Designing a minibinder against Leptonema PilZ

The target was the type IV pilus assembly protein PilZ from Leptonema, possibly a single domain of it. All structures and binding effects described here were predicted by computation, not measured.

Target sequence: MPDFTSDAQLRDPSKQKRRNARIAVRIEAEFRMAGESATHPADLIDLGTGGIGLTARMPLYPGDRLILSFRLEDRYIEASVVVSRASGKNFGVIFEDPDDPAIGHVQDYIQKKFFAR

Starting 77-residue binder: SDFEENIKEYAKNELKDIKYDIENIDKETSAEELKEYYEQHKHFIESLKELGISPKMYKELMKYLNELKEEYEKRLQ

Folding the sequences together gives this model.
Amino acid sequence: MPDFTSDAQLRDPSKQKRRNARIAVRIEAEFRMAGESATHPADLIDLGTGGIGLTARMPLYPGDRLILSFRLEDRYIEASVVVSRASGKNFGVIFEDPDDPAIGHVQDYIQKKFFAR
Amino acid sequence: SDFEENIKEYAKNELKDIKYDIENIDKETSAEELKEYYEQHKHFIESLKELGISPKMYKELMKYLNELKEEYEKRLQ
């Protein structure tokens, strides 16, 4: 019988900073605000399984939900993301669903880049 | 250009991130953890270099990457 209680005994096994794969990229992307059909251009600069860094020419605010679309080589990716931080024209977004298949595709792309030879 | 300014900001953020990781190393940080930190930072810094960050910024990032490598190598004894 475990000695844990639901409110006290779980320790976060991670430290303050997540250890997620990431690379710097230059990838053209588009996004639309959730519930809207208009698309807006963006550039992805920081691509990772823990989140994506992008630039945009319109204001975005933490909590905004976006549908982000981009291509990784021959694979088209569409993912629901949430703005987590904003600084000028630079925005950090995280995947809304931690089980989004796009996360696996991003991981595969990053691994290919690390071990391409 | 907008891209060049954006990549400079990401390089400055990487500098902050690697310094933070170094500052949070303690005696209980395992060699495996340090290897993971080192390799993740190395790959990101190399991708920034491929995107054309300035040689001065690259040199500064490599200074801290080498510091992280040295700490990792100490833990391998």

The binder lay with two helices against the target's strands and loops. On helix 1, F3 and Y10 rested on target I45, while E14 and D17 formed salt bridges with target R22. On helix 2, F44, S47, L48 and L51 gathered around target A24. This design was the first lead.

1. With Q40H+L51M, predicted binding got worse. Binder Q40 had rested against target R19, and L51 against target A24 and V25. The variant could not be placed reliably, so neither substitution could be singled out.

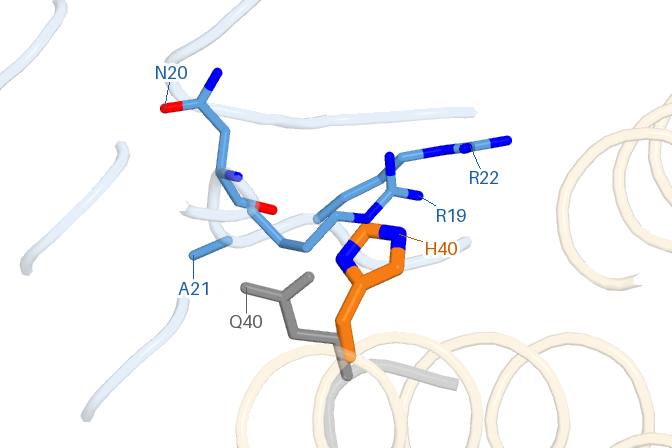
Q40H near target R19 and R22, with the old side chain gray, the new one orange and target residues blue. The close-ups each come from a single predicted structure, whose polar contacts are dashed; some don't hold up in repeat predictions, and the text doesn't count them.

2. N6Y+L51F was probably a worse binder. Aromatic rings replaced binder N6, beside target T55, and L51, beside target A24 and V25. Crowding was plausible, but no dependable pose emerged to show it.

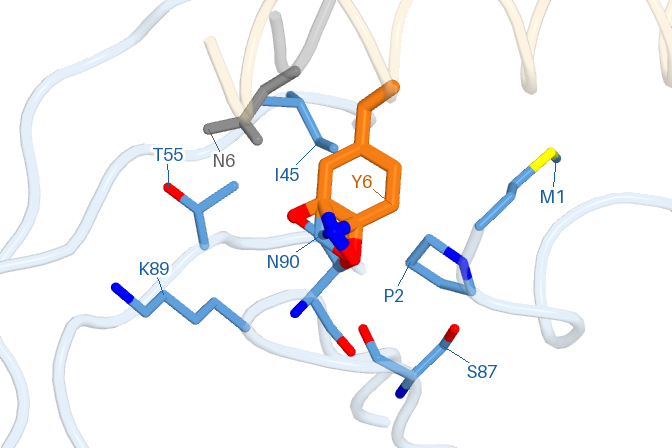
N6Y near target I45, T55 and N90.

3. Relative to the current lead, F3Q+E9L seemed to disfavor complex formation in the model. It removed the binder ring lying on target R26 and I45 and the carboxylate hydrogen-bonded to target N90. Either loss could have mattered, and the pose was uncertain.

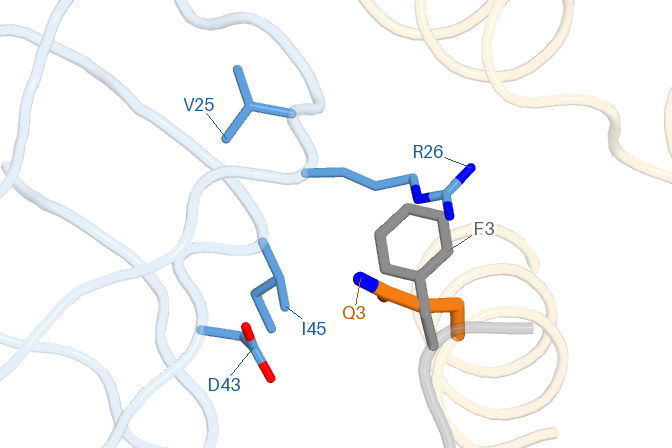
F3Q near target R26 and I45.

4. The model suggested that N6A+H43N left affinity far higher than before. Binder N6 had pressed on target T55, whereas alanine only grazed target I45, T55 and N90. Binder N43 kept histidine's contact with target F114, and Q40 stopped leaning on target R19. A smaller residue 6 may have let helix 1 settle, though neither substitution was isolated. Both were carried forward.

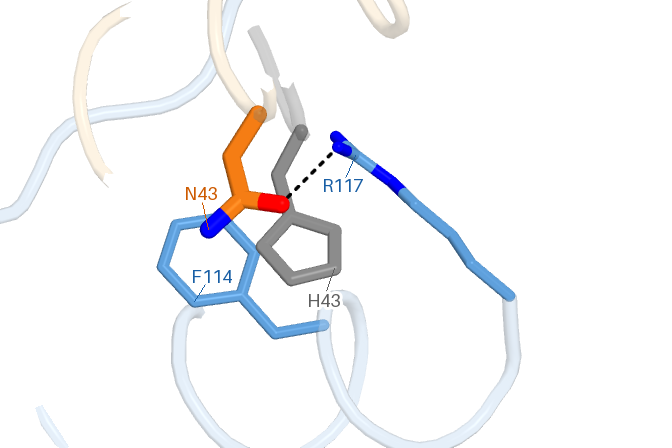
H43N near target F114 and R117.

5. The E9Y+N13H variant was predicted to bind about as well as the current lead. Binder Y9 lay against target S87 and N90, replacing glutamate's hydrogen bonds to them, while H13 gained a hydrogen bond to target R85. Gains and losses may have cancelled.

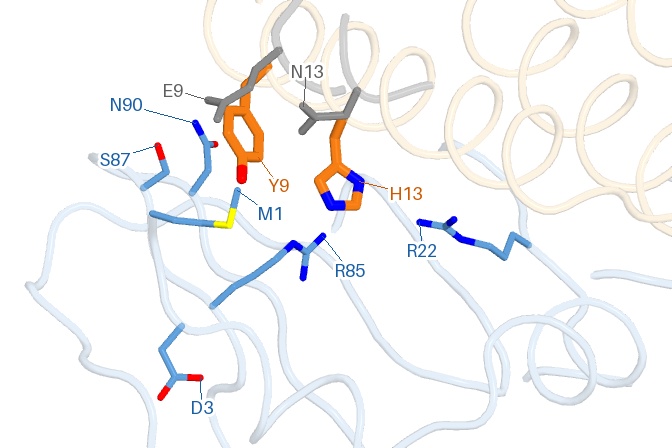
E9Y+N13H near target R85, S87 and N90.

6. The F44Y variant's modelled grip was tighter than before. The binder's ring still lay across target R22, I23, A24 and D46, and its new hydroxyl allowed hydrogen bonds to R22 and D46. Tyrosine apparently suited a site with both nonpolar surface and charged partners. Binder F3 also reached target V25. This variant became the current lead.

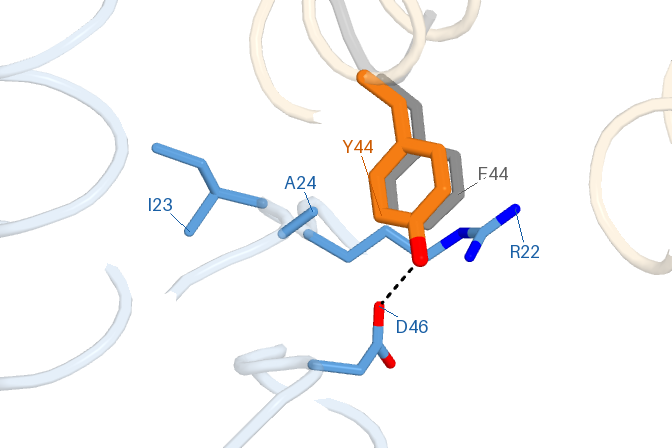
F44Y among target R22, I23, A24 and D46.

7. With Q40E, predicted binding stayed where it was. Binder Q40 had by now been hydrogen-bonded to the backbone of target R19, which glutamate only brushed. That bond seemed dispensable, and an acid near an arginine did not guarantee a salt bridge.

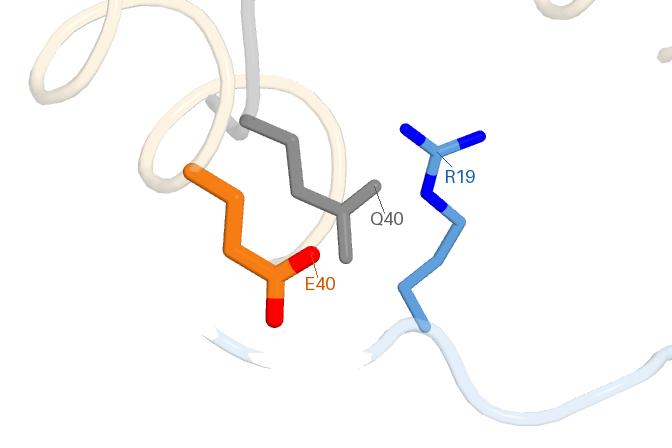
Q40E near target R19.

8. E46R was probably a neutral change. Binder E46 had only skimmed target R117, and arginine found no lasting partner. The charge reversal was presumably too peripheral to matter.

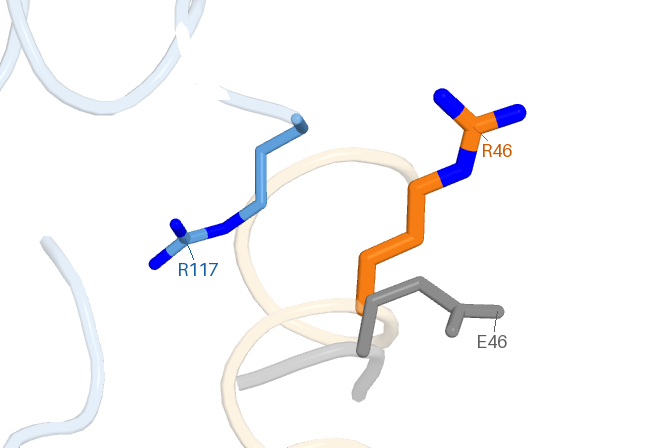
E46R near target R117.

9. Relative to the current lead, F3G+A6Q seemed to disfavor complex formation strongly in the model. Binder F3 had covered target V25, R26 and I45, but glycine merely grazed R26. Binder Q6 traded alanine's contact with target I45 for a hydrogen bond to N90. The binder shifted, gaining a salt bridge from its E50 to target K113 but losing hydrogen bonds from its E9 and Y44. The new polar contacts apparently could not replace what was lost.

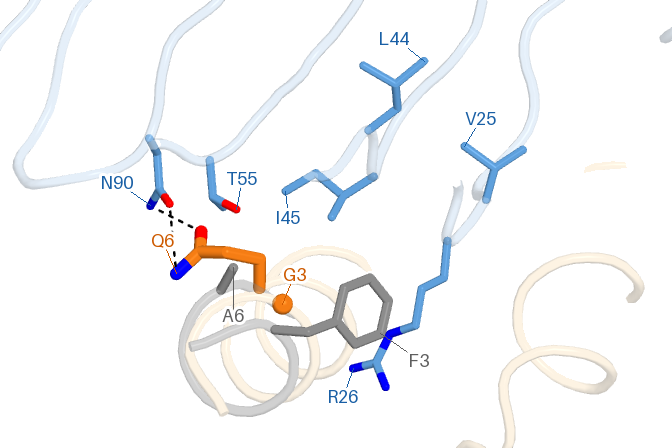
F3G+A6Q near target V25, R26, I45 and N90.

10. The model suggested that Y37E+E46D left affinity where it was. Binder position 37 lost its contact with target R19, and binder position 46 its faint one with target R117. Neither contact appeared essential.

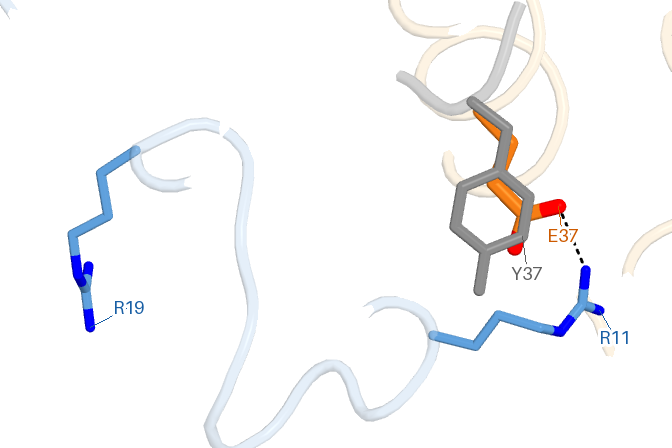
Y37E near target R11 and R19.

11. The E14K+S47F variant was predicted to bind far worse. Binder E14 had been salt-bridged to target R22, while S47 nestled against target I23 and A24, hydrogen-bonding to the A24 backbone. Lysine could have repelled the arginine, and phenylalanine could have overfilled serine's space, but without a trustworthy pose both remained inferences.

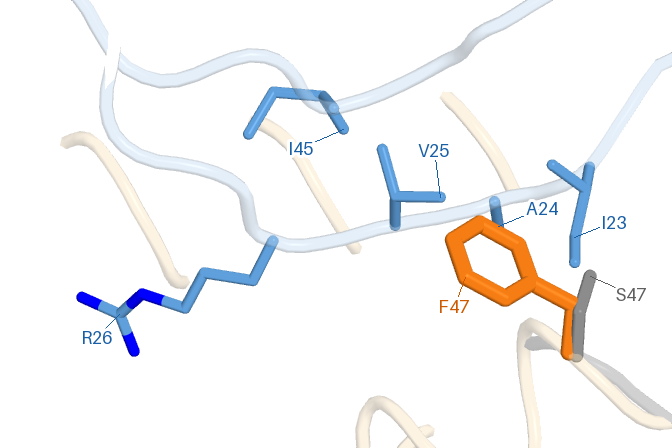
S47F laid onto the earlier design's pose, near target I23, A24 and V25.

12. The E28K+L48G variant's modelled grip was far looser than before. Binder loop position 28 had no stable target contact either way, but glycine gave up most of L48's contact with target A24. The pose moved, and binder Y44 lost its hydrogen bond to target R22. Position 48 was the likelier cause, since glycine both removes nonpolar bulk and tends to destabilize helices.

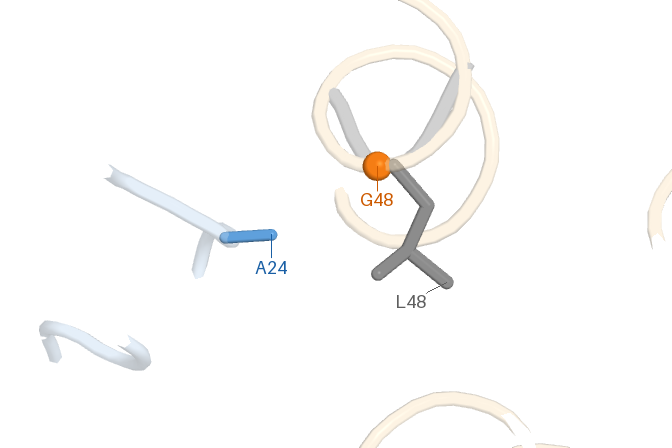
L48G near target A24.

13. With A6L+L48T, predicted binding got far worse. Binder L6 touched target I45 as alanine had, but T48 scarcely reached target A24. The binder moved, and its Y44 lost the hydrogen bond to target D46. Shortening L48 again accompanied a large loss, although added bulk at position 6 may have contributed.

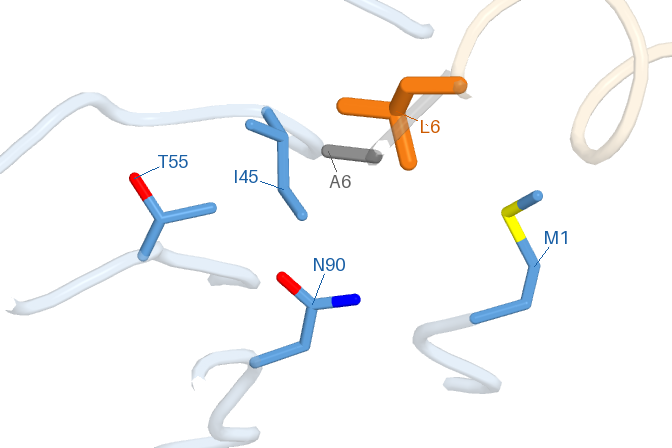
A6L near target I45, T55 and N90.

14. D26T+E32H was probably a neutral change. Binder positions 26, in the loop, and 32, on helix 2, made no persistent target contact before or after, which presumably explained the tolerance.

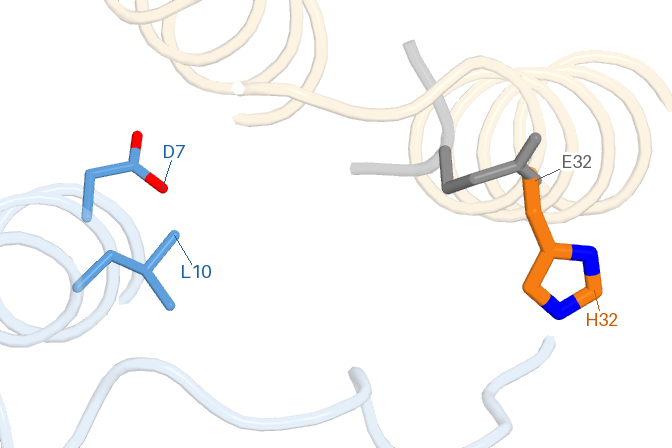
E32H with target D7 and L10.

15. Relative to the current lead, E9D+E32A seemed to leave complex formation unaffected in the model. The shorter binder D9 kept a hydrogen bond to target N90 but not S87, and A32 stayed out of contact. Although the pose shifted, the S87 bond appeared expendable.

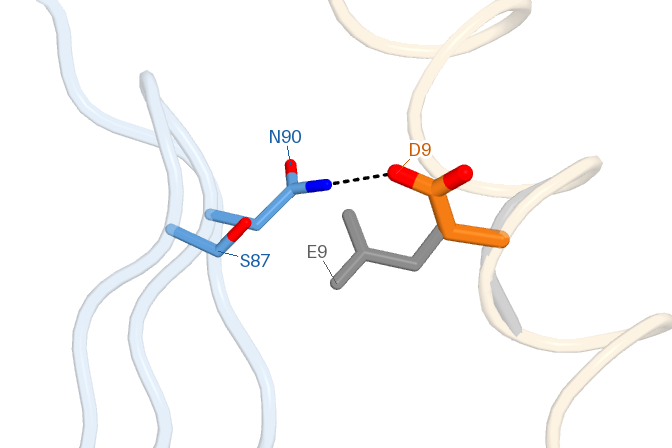
E9D near target S87 and N90.

16. The model suggested that F3L left affinity lower than before. Binder L3 still touched target R26 and I45, but exchanged V25 for D43 as the pose shifted. Hydrophobicity alone seemed insufficient: a flat ring probably fitted better along the arginine and its nonpolar neighbors.

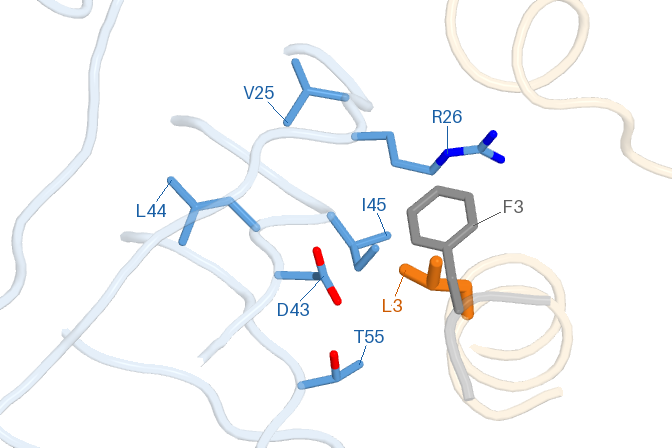
F3L near target V25, R26, D43 and I45.

17. The F3Y+Y10F variant was predicted to bind about the same. Binder Y3 kept the ring's contacts and added a hydrogen bond to the backbone of target V25. Binder F10 stayed on target I45 and D46 and also reached G53 and N90. The rings seemed to matter more than their hydroxyls, though opposing effects could have cancelled.

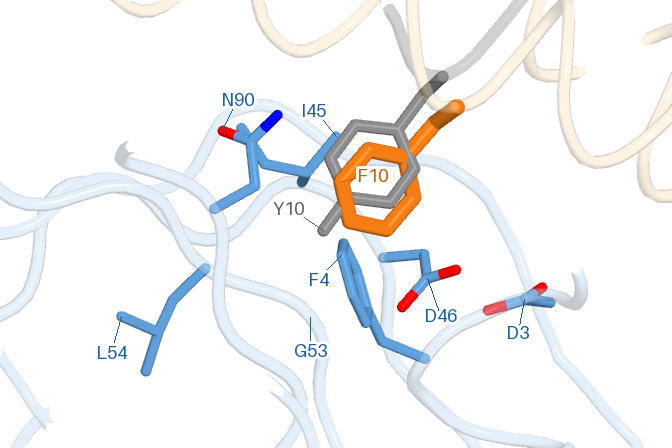
Y10F near target I45, D46, G53 and N90.

18. The I7L+Q40Y variant's modelled grip was tighter than before. Binder L7 reached target I45, where isoleucine had made no lasting contact. Binder Y40 replaced glutamine's bond to the target R19 backbone by lying against R19 and R22 and hydrogen-bonding to R22. Either gain may have outweighed the loss of binder F3's contact with target V25 and E9's bond to target S87. Both substitutions were kept.

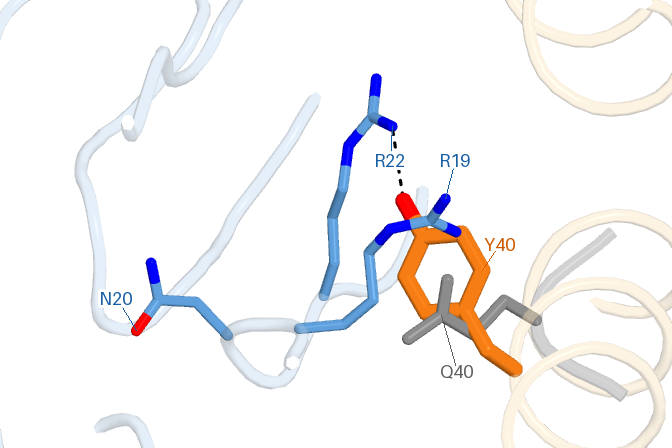
Q40Y near target R19, N20 and R22.

The best design overall carried N6A+I7L+Q40Y+H43N+F44Y. It was predicted to bind far better than the start, with a confidently modelled interface.

Final sequence: SDFEEALKEYAKNELKDIKYDIENIDKETSAEELKEYYEYHKNYIESLKELGISPKMYKELMKYLNELKEEYEKRLQ

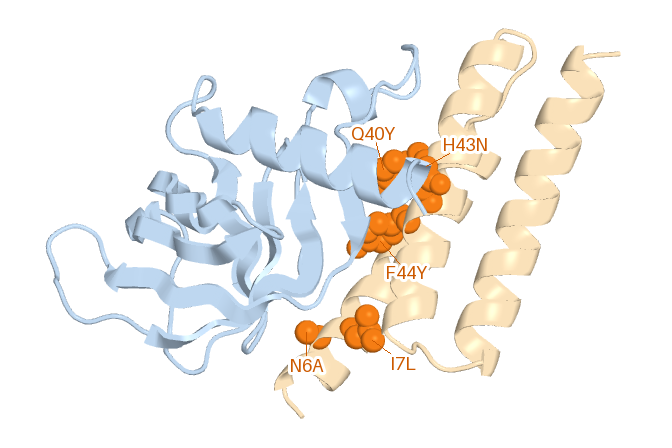
The final complex, with the target pale blue, the binder pale orange and side chains differing from the start as orange spheres.

For this target, the predictions favored nonpolar cover over I45 and A24, with tyrosines beside R22. On binder helix 1, that meant aromatic rings at 3 and 10 and, on evidence from paired substitutions only, alanine at 6 and leucine at 7. On helix 2, tyrosine at 44 was the one isolated improvement, linking target R22 and D46. The favored design also had tyrosine at 40, asparagine at 43 against target F114, a small serine at 47 bonded to the target A24 backbone, and leucines at 48 and 51.

The predictions argued against losing the ring at binder position 3. Less certainly, because these substitutions came in pairs, they disfavored enlarging 6 or 47, shortening 48, replacing 51 with methionine or phenylalanine, and placing a positive charge at 14. Binder positions 26, 32, 37 and 46 tolerated the changes tried but showed no predicted gain.